The target is the flagellar export chaperone FliS from Gammaproteobacteria.

Target sequence: MRRAIKMYNHMNAQTQLTDASPHKVIQLLMAGAIDRLIKVSAMMENGSGNYHDTLANAIDIILALNSALDMEKGGEISENLNALYDYMQLQLVQANIEKDHKKVDEVVELIKTIKDGWDQISDQV

Starting minibinder sequence: SQERILEFPDEILDIIDEDPDANDRIDEAFDEYGVTPRAQRAMRRIIRRRQRRLRRGEISDEDDIIDFLLFYLLANRHGMNDN

Computed backbone of the complex, before any changes:
Amino acid sequence: MRRAIKMYNHMNAQTQLTDASPHKVIQLLMAGAIDRLIKVSAMMENGSGNYHDTLANAIDIILALNSALDMEKGGEISENLNALYDYMQLQLVQANIEKDHKKVDEVVELIKTIKDGWDQISDQV
Amino acid sequence: SQERILEFPDEILDIIDEDPDANDRIDEAFDEYGVTPRAQRAMRRIIRRRQRRLRRGEISDEDDIIDFLLFYLLANRHGMNDN
Repeated sequence: MRRAIKMYNHMNAQTQLTDASPHKVIQLLMAGAIDRLIKVSAMMENGSGNYHDTLANAIDIILALNSALDMEKGGEISENLNALYDYMQLQLVQANIEKDHKKVDEVVELIKTIKDGWDQISDQV
Repeated sequence: SQERILEFPDEILDIIDEDPDANDRIDEAFDEYGVTPRAQRAMRRIIRRRQRRLRRGEISDEDDIIDFLLFYLLANRHGMNDN
């Protein structure tokens, strides 16, 4: 049963990717990170729930976005984004140590800013 | 190849979901698809979290999509050799 349900979900994701450019993949991952971090911030602020897996998932998204930067072709823009993604990851780790949801909120706003810029780049394919 | 890049996320997620303890099969898939050591380090964090959540029955449909996209992105950018 789970295998059949999983295959259905994967077929839906693959359908999106066969029609989608790398630009869309990055859009979806940025949205996923934002959604997860908003939930983490709320749980941190309320002192309720176990947010650690959700936070780790968001950090993995940020690290994957960082790894996808083309430093050879991107020049200064890619270097600036690399530094910003590194800052985000460090801030999230520190937010968890301090239980400081405001640091999570800061990272959410940074990703939204990056995503706004990414969304404005036309998908030429 | 692009077909291998699209196939790999399915293969890894199938292996994990069939048996979250099947690390040997995960290692075989990394070898078969030529996954680079850099990509393996990132993917193993994702794999370990998914294995733990599966044992606890906590995987959602959104988790499936995000994990698929993560494996796809990591494989596509510098994660797999054509060896």

All structures and binding outcomes here are computed predictions, not measurements.

## Mutant 1: Leu73Phe

In binder helix 4, Leu73 rests against target Leu29, Ala64 and Ala68. How does Leu73Phe compare with the starting design, the first incumbent?

Result: Predicted affinity is about the same, so leucine stays. The ring keeps those partners and reaches target Val25 and Ile26, but binder Leu69 loses target Val25 and Leu29. The gains and losses may cancel.

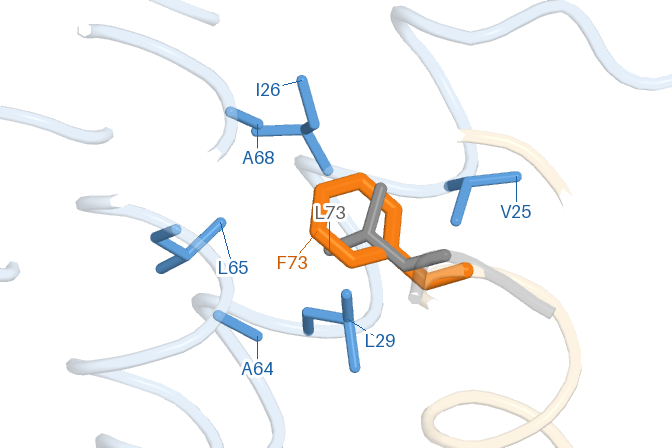
Leu73Phe, with the old side chain gray, the new one orange, and target residues including Val25, Leu29 and Ala68 blue. Each close-up shows one of several predicted models, with close polar atoms joined by dashes; the description keeps to bonds found in a majority of the models.

## Mutant 2: Leu6Phe

Leu6 in binder helix 1 touches target Leu17 and has a backbone hydrogen bond with target Gln14. What does Leu6Phe do?

Result: The mutant roughly ties in silico and is not kept. Phenylalanine lies against target Gln14, Leu17 and Thr18 without the hydrogen bond, perhaps an even trade.

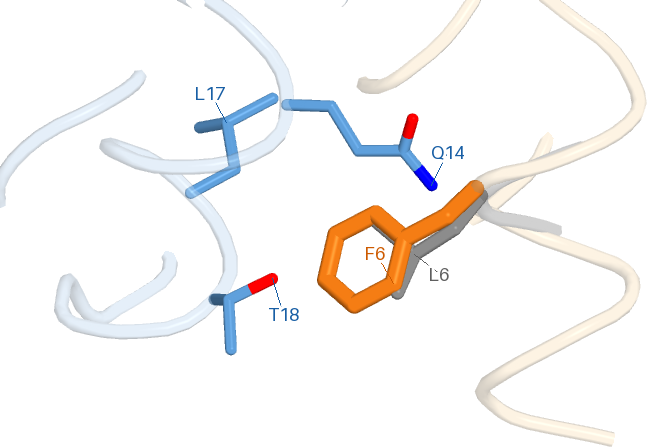
Leu6Phe beside target Gln14, Leu17 and Thr18.

## Mutant 3: Leu13Arg

Binder Leu13, in helix 1, meets target His10 and shares a backbone hydrogen bond with target Lys6. How does Leu13Arg fare?

Result: It is expected to reduce affinity and is dropped. Arginine only grazes His10, the hydrogen bond disappears, and binder Phe68 loses target Ala13 and Gln14. A positive charge may sit poorly near Lys6.

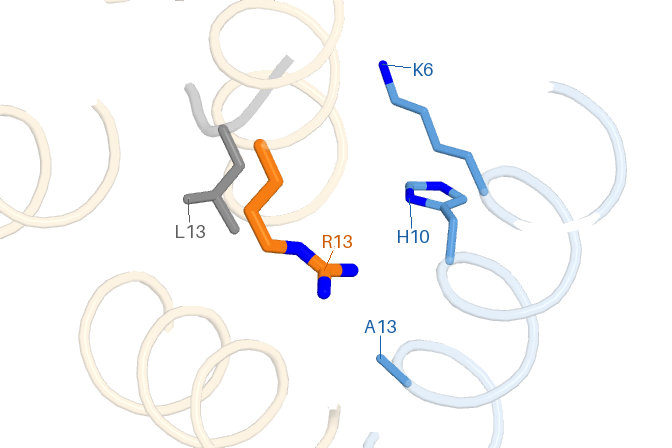
Leu13Arg with target Lys6, His10 and Ala13.

## Mutant 4: Arg77Lys

Arg77 in binder helix 4 leans on target Ala68. What follows from Arg77Lys?

Result: Expected affinity is essentially unchanged, and the incumbent stays. Lysine preserves both the positive charge and the Ala68 contact, which probably explains the tie, although binder Asp10 loses its hydrogen bond to target Gln14.

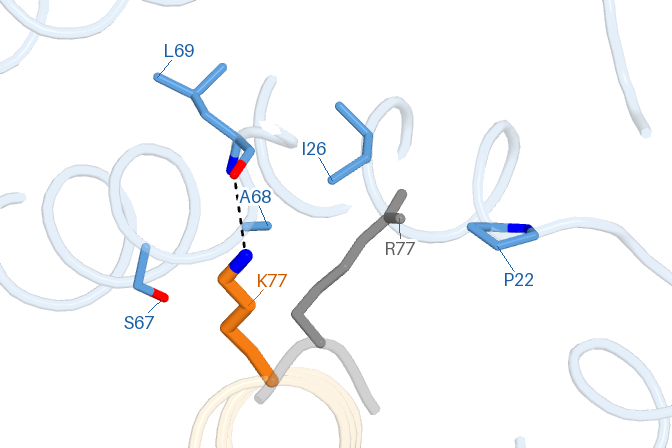
Arg77Lys near target Pro22, Ile26 and Ala68.

## Mutant 5: Leu74Arg

Binder Leu74, in helix 4, sits against target Ala64. What is the effect of Leu74Arg?

Result: The mutant underperforms in silico and is set aside. Arginine hydrogen-bonds to target Ser67 but leaves Ala64, while binder Ile46 loses target Asp60. The polar bond apparently does not repay the lost packing.

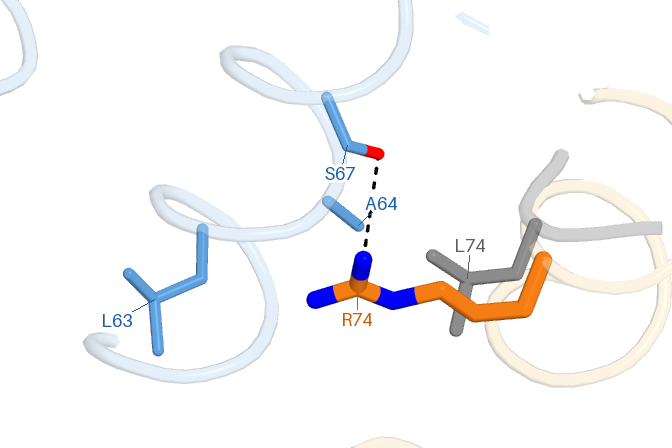
Leu74Arg with target Leu63, Ala64 and Ser67.

## Mutant 6: Phe68Trp and Leu74Val

In binder helix 4, Phe68 contacts target Ala13, Gln14 and Leu17, and Leu74 contacts target Ala64. How do Phe68Trp and Leu74Val fare together?

Result: This is expected to be a much weaker binder and is discarded. No reliable bound arrangement emerges. Tryptophan may be too bulky, or valine too short and ill-suited to a helix, but neither replacement can be singled out.

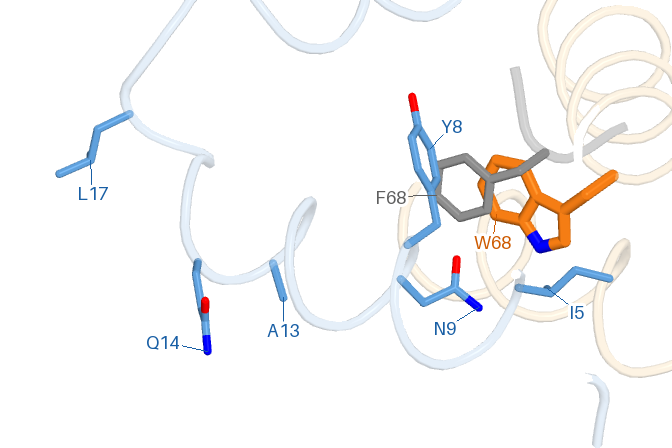
Phe68Trp among target Tyr8, Ala13, Gln14 and Leu17.

## Mutant 7: Ile59Leu and Leu73Phe

Binder loop residue Ile59 brushes target Arg2, while binder Leu73 meets target Leu29, Ala64 and Ala68. What happens when Ile59Leu accompanies Leu73Phe?

Result: The pair is about level with the incumbent in silico, and neither is kept. Leu59 has no lasting partner, while Phe73 adds target Val25, Ile26 and Leu65. Lost polar contacts, including the salt bridge from binder Glu62 to target Arg36, may offset this, though phenylalanine alone brings no gain either.

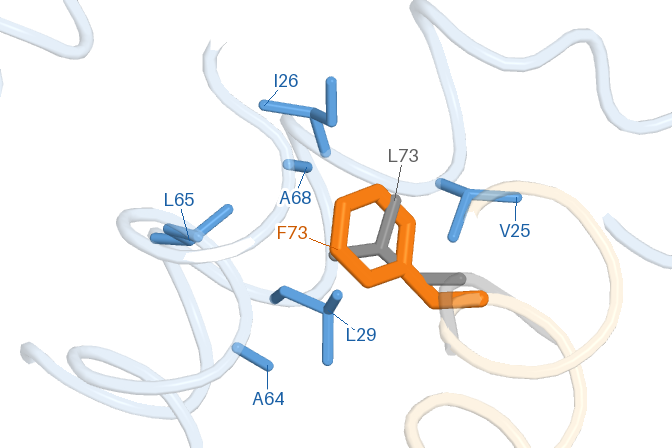
Leu73Phe facing target Val25, Ile26, Leu29 and Leu65.

## Mutant 8: Leu73Pro

Binder Leu73 covers the nonpolar patch of target Leu29, Ala64 and Ala68. What does Leu73Pro do there?

Result: Predicted affinity falls sharply, so leucine remains. The binder can no longer be placed with confidence. Proline lacks the backbone amide hydrogen a helix relies on, so it probably distorts helix 4 where phenylalanine does not.

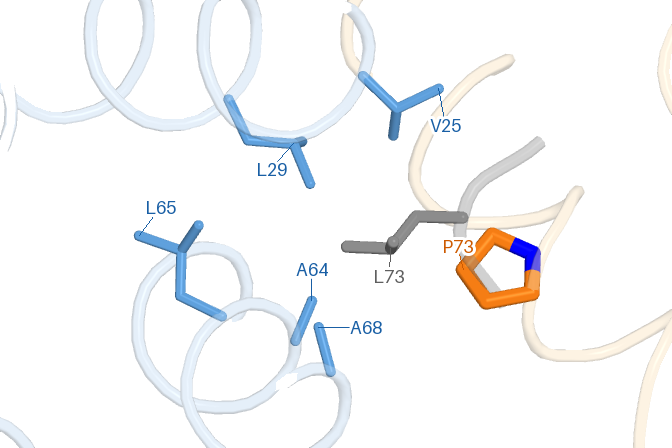
Leu73Pro with target Leu29, Ala64 and Ala68.

## Mutant 9: Arg77Glu

Binder Arg77 touches target Ala68. How does reversing its charge with Arg77Glu turn out?

Result: The mutant outperforms in silico and becomes the incumbent. Glutamate still touches Ala68, but the binder shifts: its Asp14 forms a salt bridge with target Arg2, its Phe68 meets target Tyr8, and its Asp10 loses hydrogen bonds to target His10 and Gln14. Since lysine makes little difference, charge is the likely cause, although Glu77 has no salt bridge to explain it.

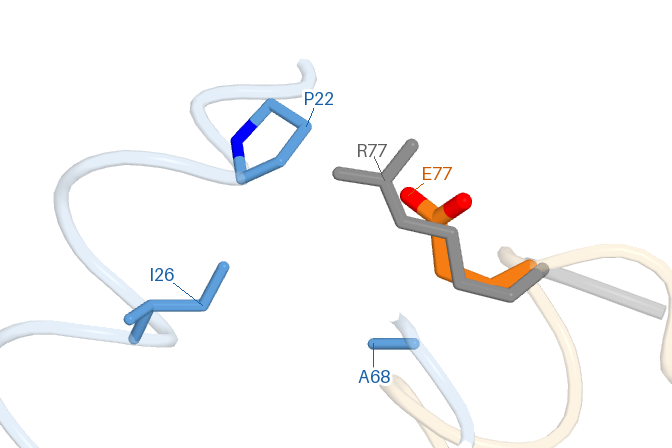
Arg77Glu near target Pro22, Ile26 and Ala68.

## Mutant 10: Asp67His

Asp67 in binder helix 4 makes only glancing contact with target Asn57. What comes of Asp67His?

Result: Weaker binding is expected, and aspartate stays. Histidine is just as marginal against Asn57, but the binder moves and its Asp14 loses the salt bridge to target Arg2. The local contact does not explain the decline, which may be indirect.

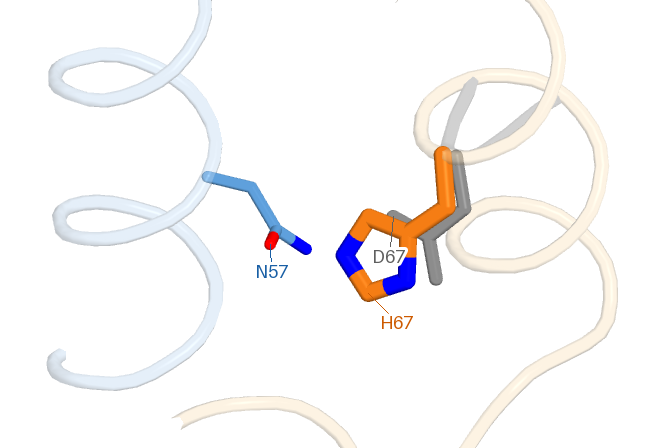
Asp67His beside target Asn57.

## Mutant 11: Asp64Ser

In the incumbent, Asp64 of helix 4 forms a salt bridge with target Arg3 and touches target Ala4. How does Asp64Ser compare?

Result: It is expected to enhance affinity and is carried forward with Arg77Glu. Serine has no stable target contact, binder Asp14 lets go of target Arg2, and binder Phe68 leaves target Tyr8. These losses do not explain the gain, but they suggest that those links to the target's N-terminal end are dispensable.

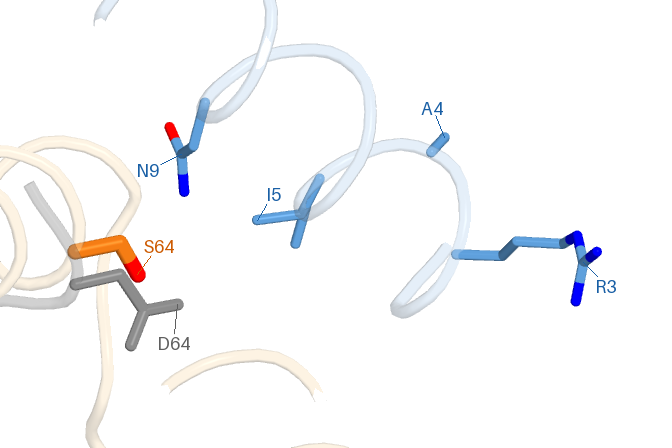
Asp64Ser with target Arg3, Ala4, Ile5 and Asn9.

## Mutant 12: Leu13Thr

Binder Leu13 now has no persistent contact with the target. What does Leu13Thr change?

Result: The mutant underperforms in silico and is dropped. Threonine also stays clear of the target, and binder Arg53 gains a salt bridge to target Asp53, so contacts offer no explanation. Leucine may support helix 1 better than a side chain branched next to the backbone.

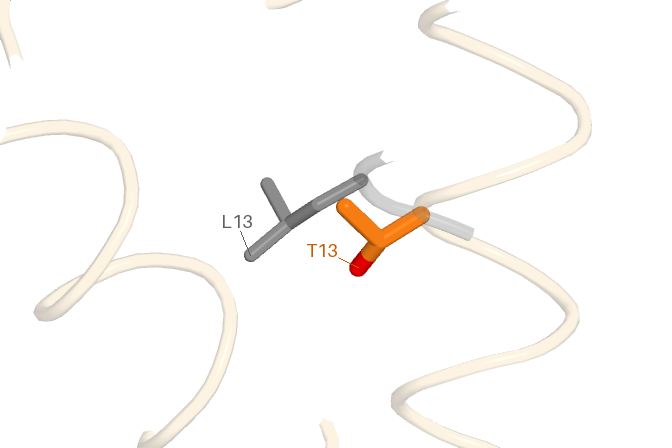
Leu13Thr, with no target residue near enough to draw.

## Mutant 13: Asp63Tyr

Asp63 in binder helix 4 forms a salt bridge with target Arg36. What is the outcome of Asp63Tyr?

Result: A large loss of affinity is predicted, and the incumbent stands. The modelled complex is too uncertain to assign contacts. A bulky, neutral tyrosine cannot make the salt bridge, which suggests that this charge pair helps to position helix 4.

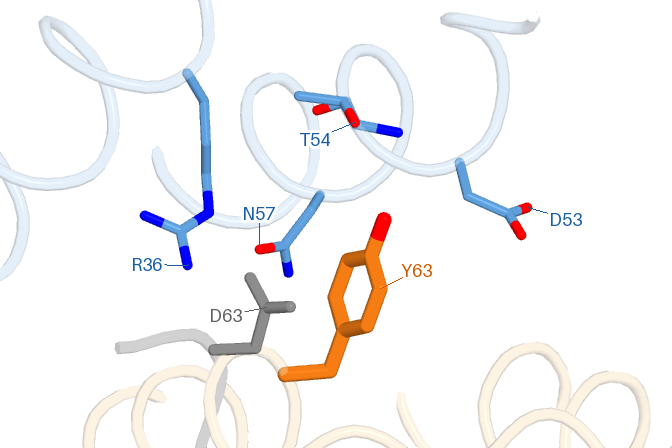
Asp63Tyr with target Arg36, Asp53, Thr54 and Asn57.

## Mutant 14: Arg45Gln and Arg53His

In binder helix 3, Arg45 makes a salt bridge to target Asp60, and Arg53 lies against target Asp53. How do Arg45Gln and Arg53His perform together?

Result: They underperform by a wide margin in silico and are discarded. Gln45 only skims target Asp60 and Leu63, His53 scarcely reaches target Asp53, and binder Arg52 loses its salt bridge to that aspartate. Removing positive charge opposite an acidic surface is the likely cost, though each replacement's share is unknown.

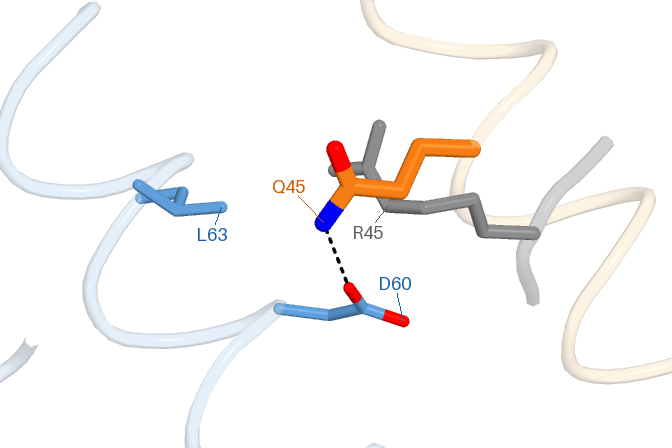
Arg45Gln opposite target Asp60 and Leu63.

## Mutant 15: Ala42Leu and Arg53Ala

Also in binder helix 3, Ala42 has no regular target partner, while Arg53 touches target Asp53. What do Ala42Leu and Arg53Ala do together?

Result: The mutant is expected to be a stronger binder, and both replacements join the incumbent. Leu42 reaches target Asp60, Leu63 and Ala64, binder Arg45 settles against Asp60, and Ala53 makes no lasting contact. The added packing plausibly outweighs the lost arginine, but neither replacement is tested alone.

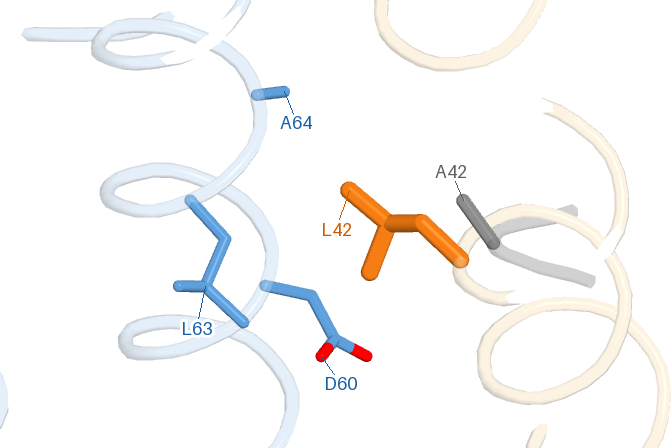
Ala42Leu opposite target Asp60, Leu63 and Ala64.

## Mutant 16: Ile65Lys

Ile65 in binder helix 4 rests on target Tyr8. How does Ile65Lys fare?

Result: It is expected to reduce affinity, so isoleucine stays. Lysine finds no stable partner, the binder shifts, and its Leu42 loses target Asp60 and Ala64. A nonpolar side chain against the tyrosine ring probably helps to hold the binder in place.

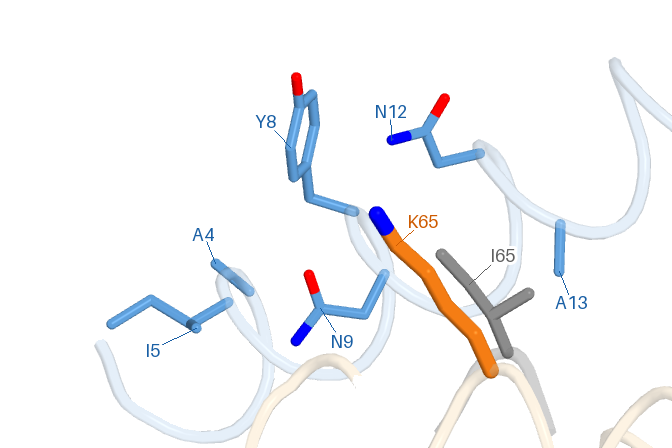
Ile65Lys near target Ile5, Tyr8, Asn9 and Asn12.

## Mutant 17: Asp61Trp

Binder Asp61, in helix 4, lightly brushes target Met7. What follows from Asp61Trp?

Result: Computed affinity declines, and the replacement is not kept. Tryptophan lies against target Tyr8 and Asn12, while binder Glu62 moves away from the like-charged target Asp35 and loses its salt bridge to target Arg36. That bridge may be worth more than the new packing.

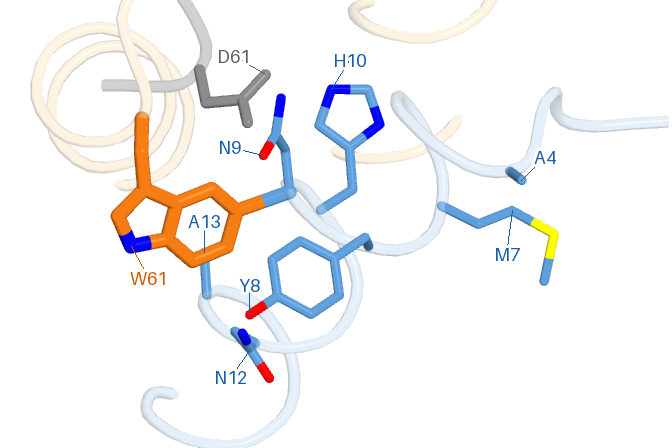
Asp61Trp among target Met7, Tyr8 and Asn12.

## Mutant 18: Asp14Trp

Asp14 in binder helix 1 has no consistent target contact in the incumbent. What is the effect of Asp14Trp?

Result: The mutant is expected to be a weaker binder and is set aside. Tryptophan reaches target Arg2, but binder Leu42 loses target Asp60 and Ala64, and binder Arg45 no longer packs against Asp60. A peripheral contact seems to come at the expense of central ones.

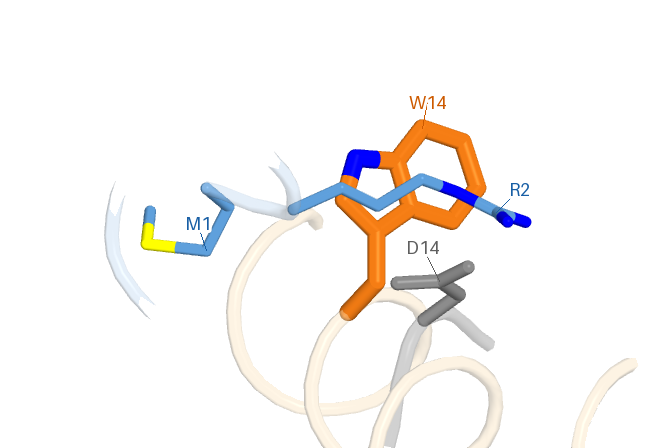
Asp14Trp beside target Met1 and Arg2.

## Mutant 19: Leu13Val and Glu58Asp

Neither Leu13 in binder helix 1 nor Glu58 in a binder loop steadily touches the target. How do Leu13Val and Glu58Asp compare with the incumbent?

Result: The pair underperforms in silico and is dropped. Neither new residue engages the target, and binder Arg49 loses its packing against target Asp53. Valine might unsettle helix 1, as suggested for threonine, but the two effects cannot be separated.

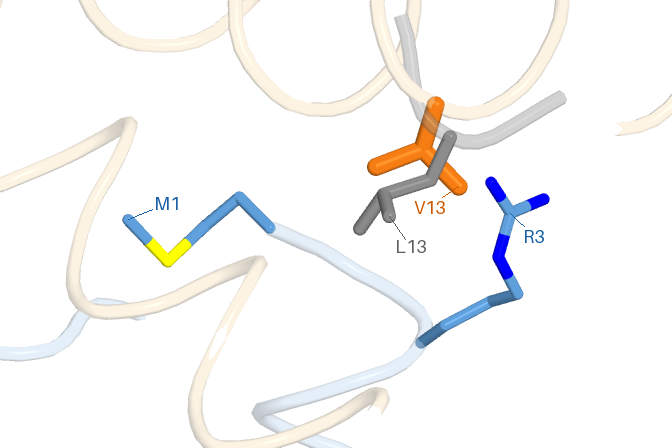
Leu13Val with target Met1 and Arg3.

## What the predictions favor

The best design carries Ala42Leu, Arg53Ala, Asp64Ser and Arg77Glu. It is expected to bind far more strongly than the starting design, and its interface is modelled with confidence.

Final sequence: SQERILEFPDEILDIIDEDPDANDRIDEAFDEYGVTPRAQRLMRRIIRRRQRALRRGEISDEDSIIDFLLFYLLANEHGMNDN

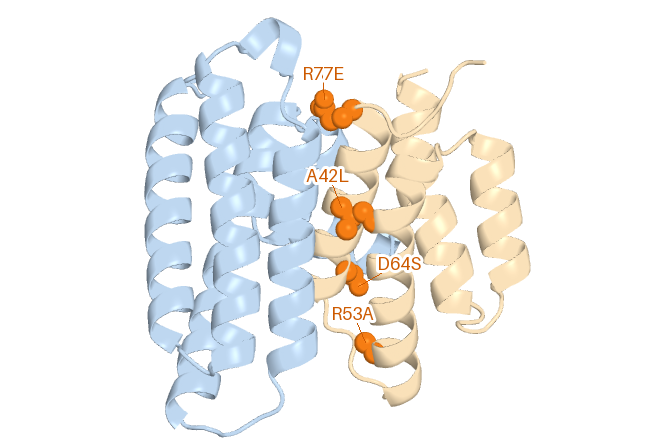
The final complex, with the target pale blue, the binder pale orange and side chains that differ from the start as orange spheres.

Against FliS, the predictions favor an interface carried by binder helices 3 and 4. Helix 4 needs a nonpolar face: its Ile66, Leu69, Leu70, Tyr72, Leu73 and Leu74 cover a target surface that includes Val25, Leu29, Ile61, Ala64 and Ala68, while binder Ile65 meets target Tyr8. Acidic residues flank this face, with binder Glu62 and Asp63 pairing with target Arg36, and glutamate preferred over arginine or lysine at binder position 77. Small, neutral serine is favored over aspartate at binder position 64.

On helix 3, the predictions favor positive charge, with binder Arg45 and Arg49 facing target Asp60, and binder Arg52 and Arg56 facing target Asp53. Leucine at binder position 42 extends the packing and is favored together with alanine at 53.

They disfavor proline at binder position 73, positive charges in place of binder Ile65 or Leu74, and replacements that remove the charges of binder Asp63 or of Arg45 and Arg53 together. Binder Leu13 is best retained even without a target contact. Larger aromatic side chains bring no predicted gain wherever they are tried, so a new contact has to be weighed against those it displaces.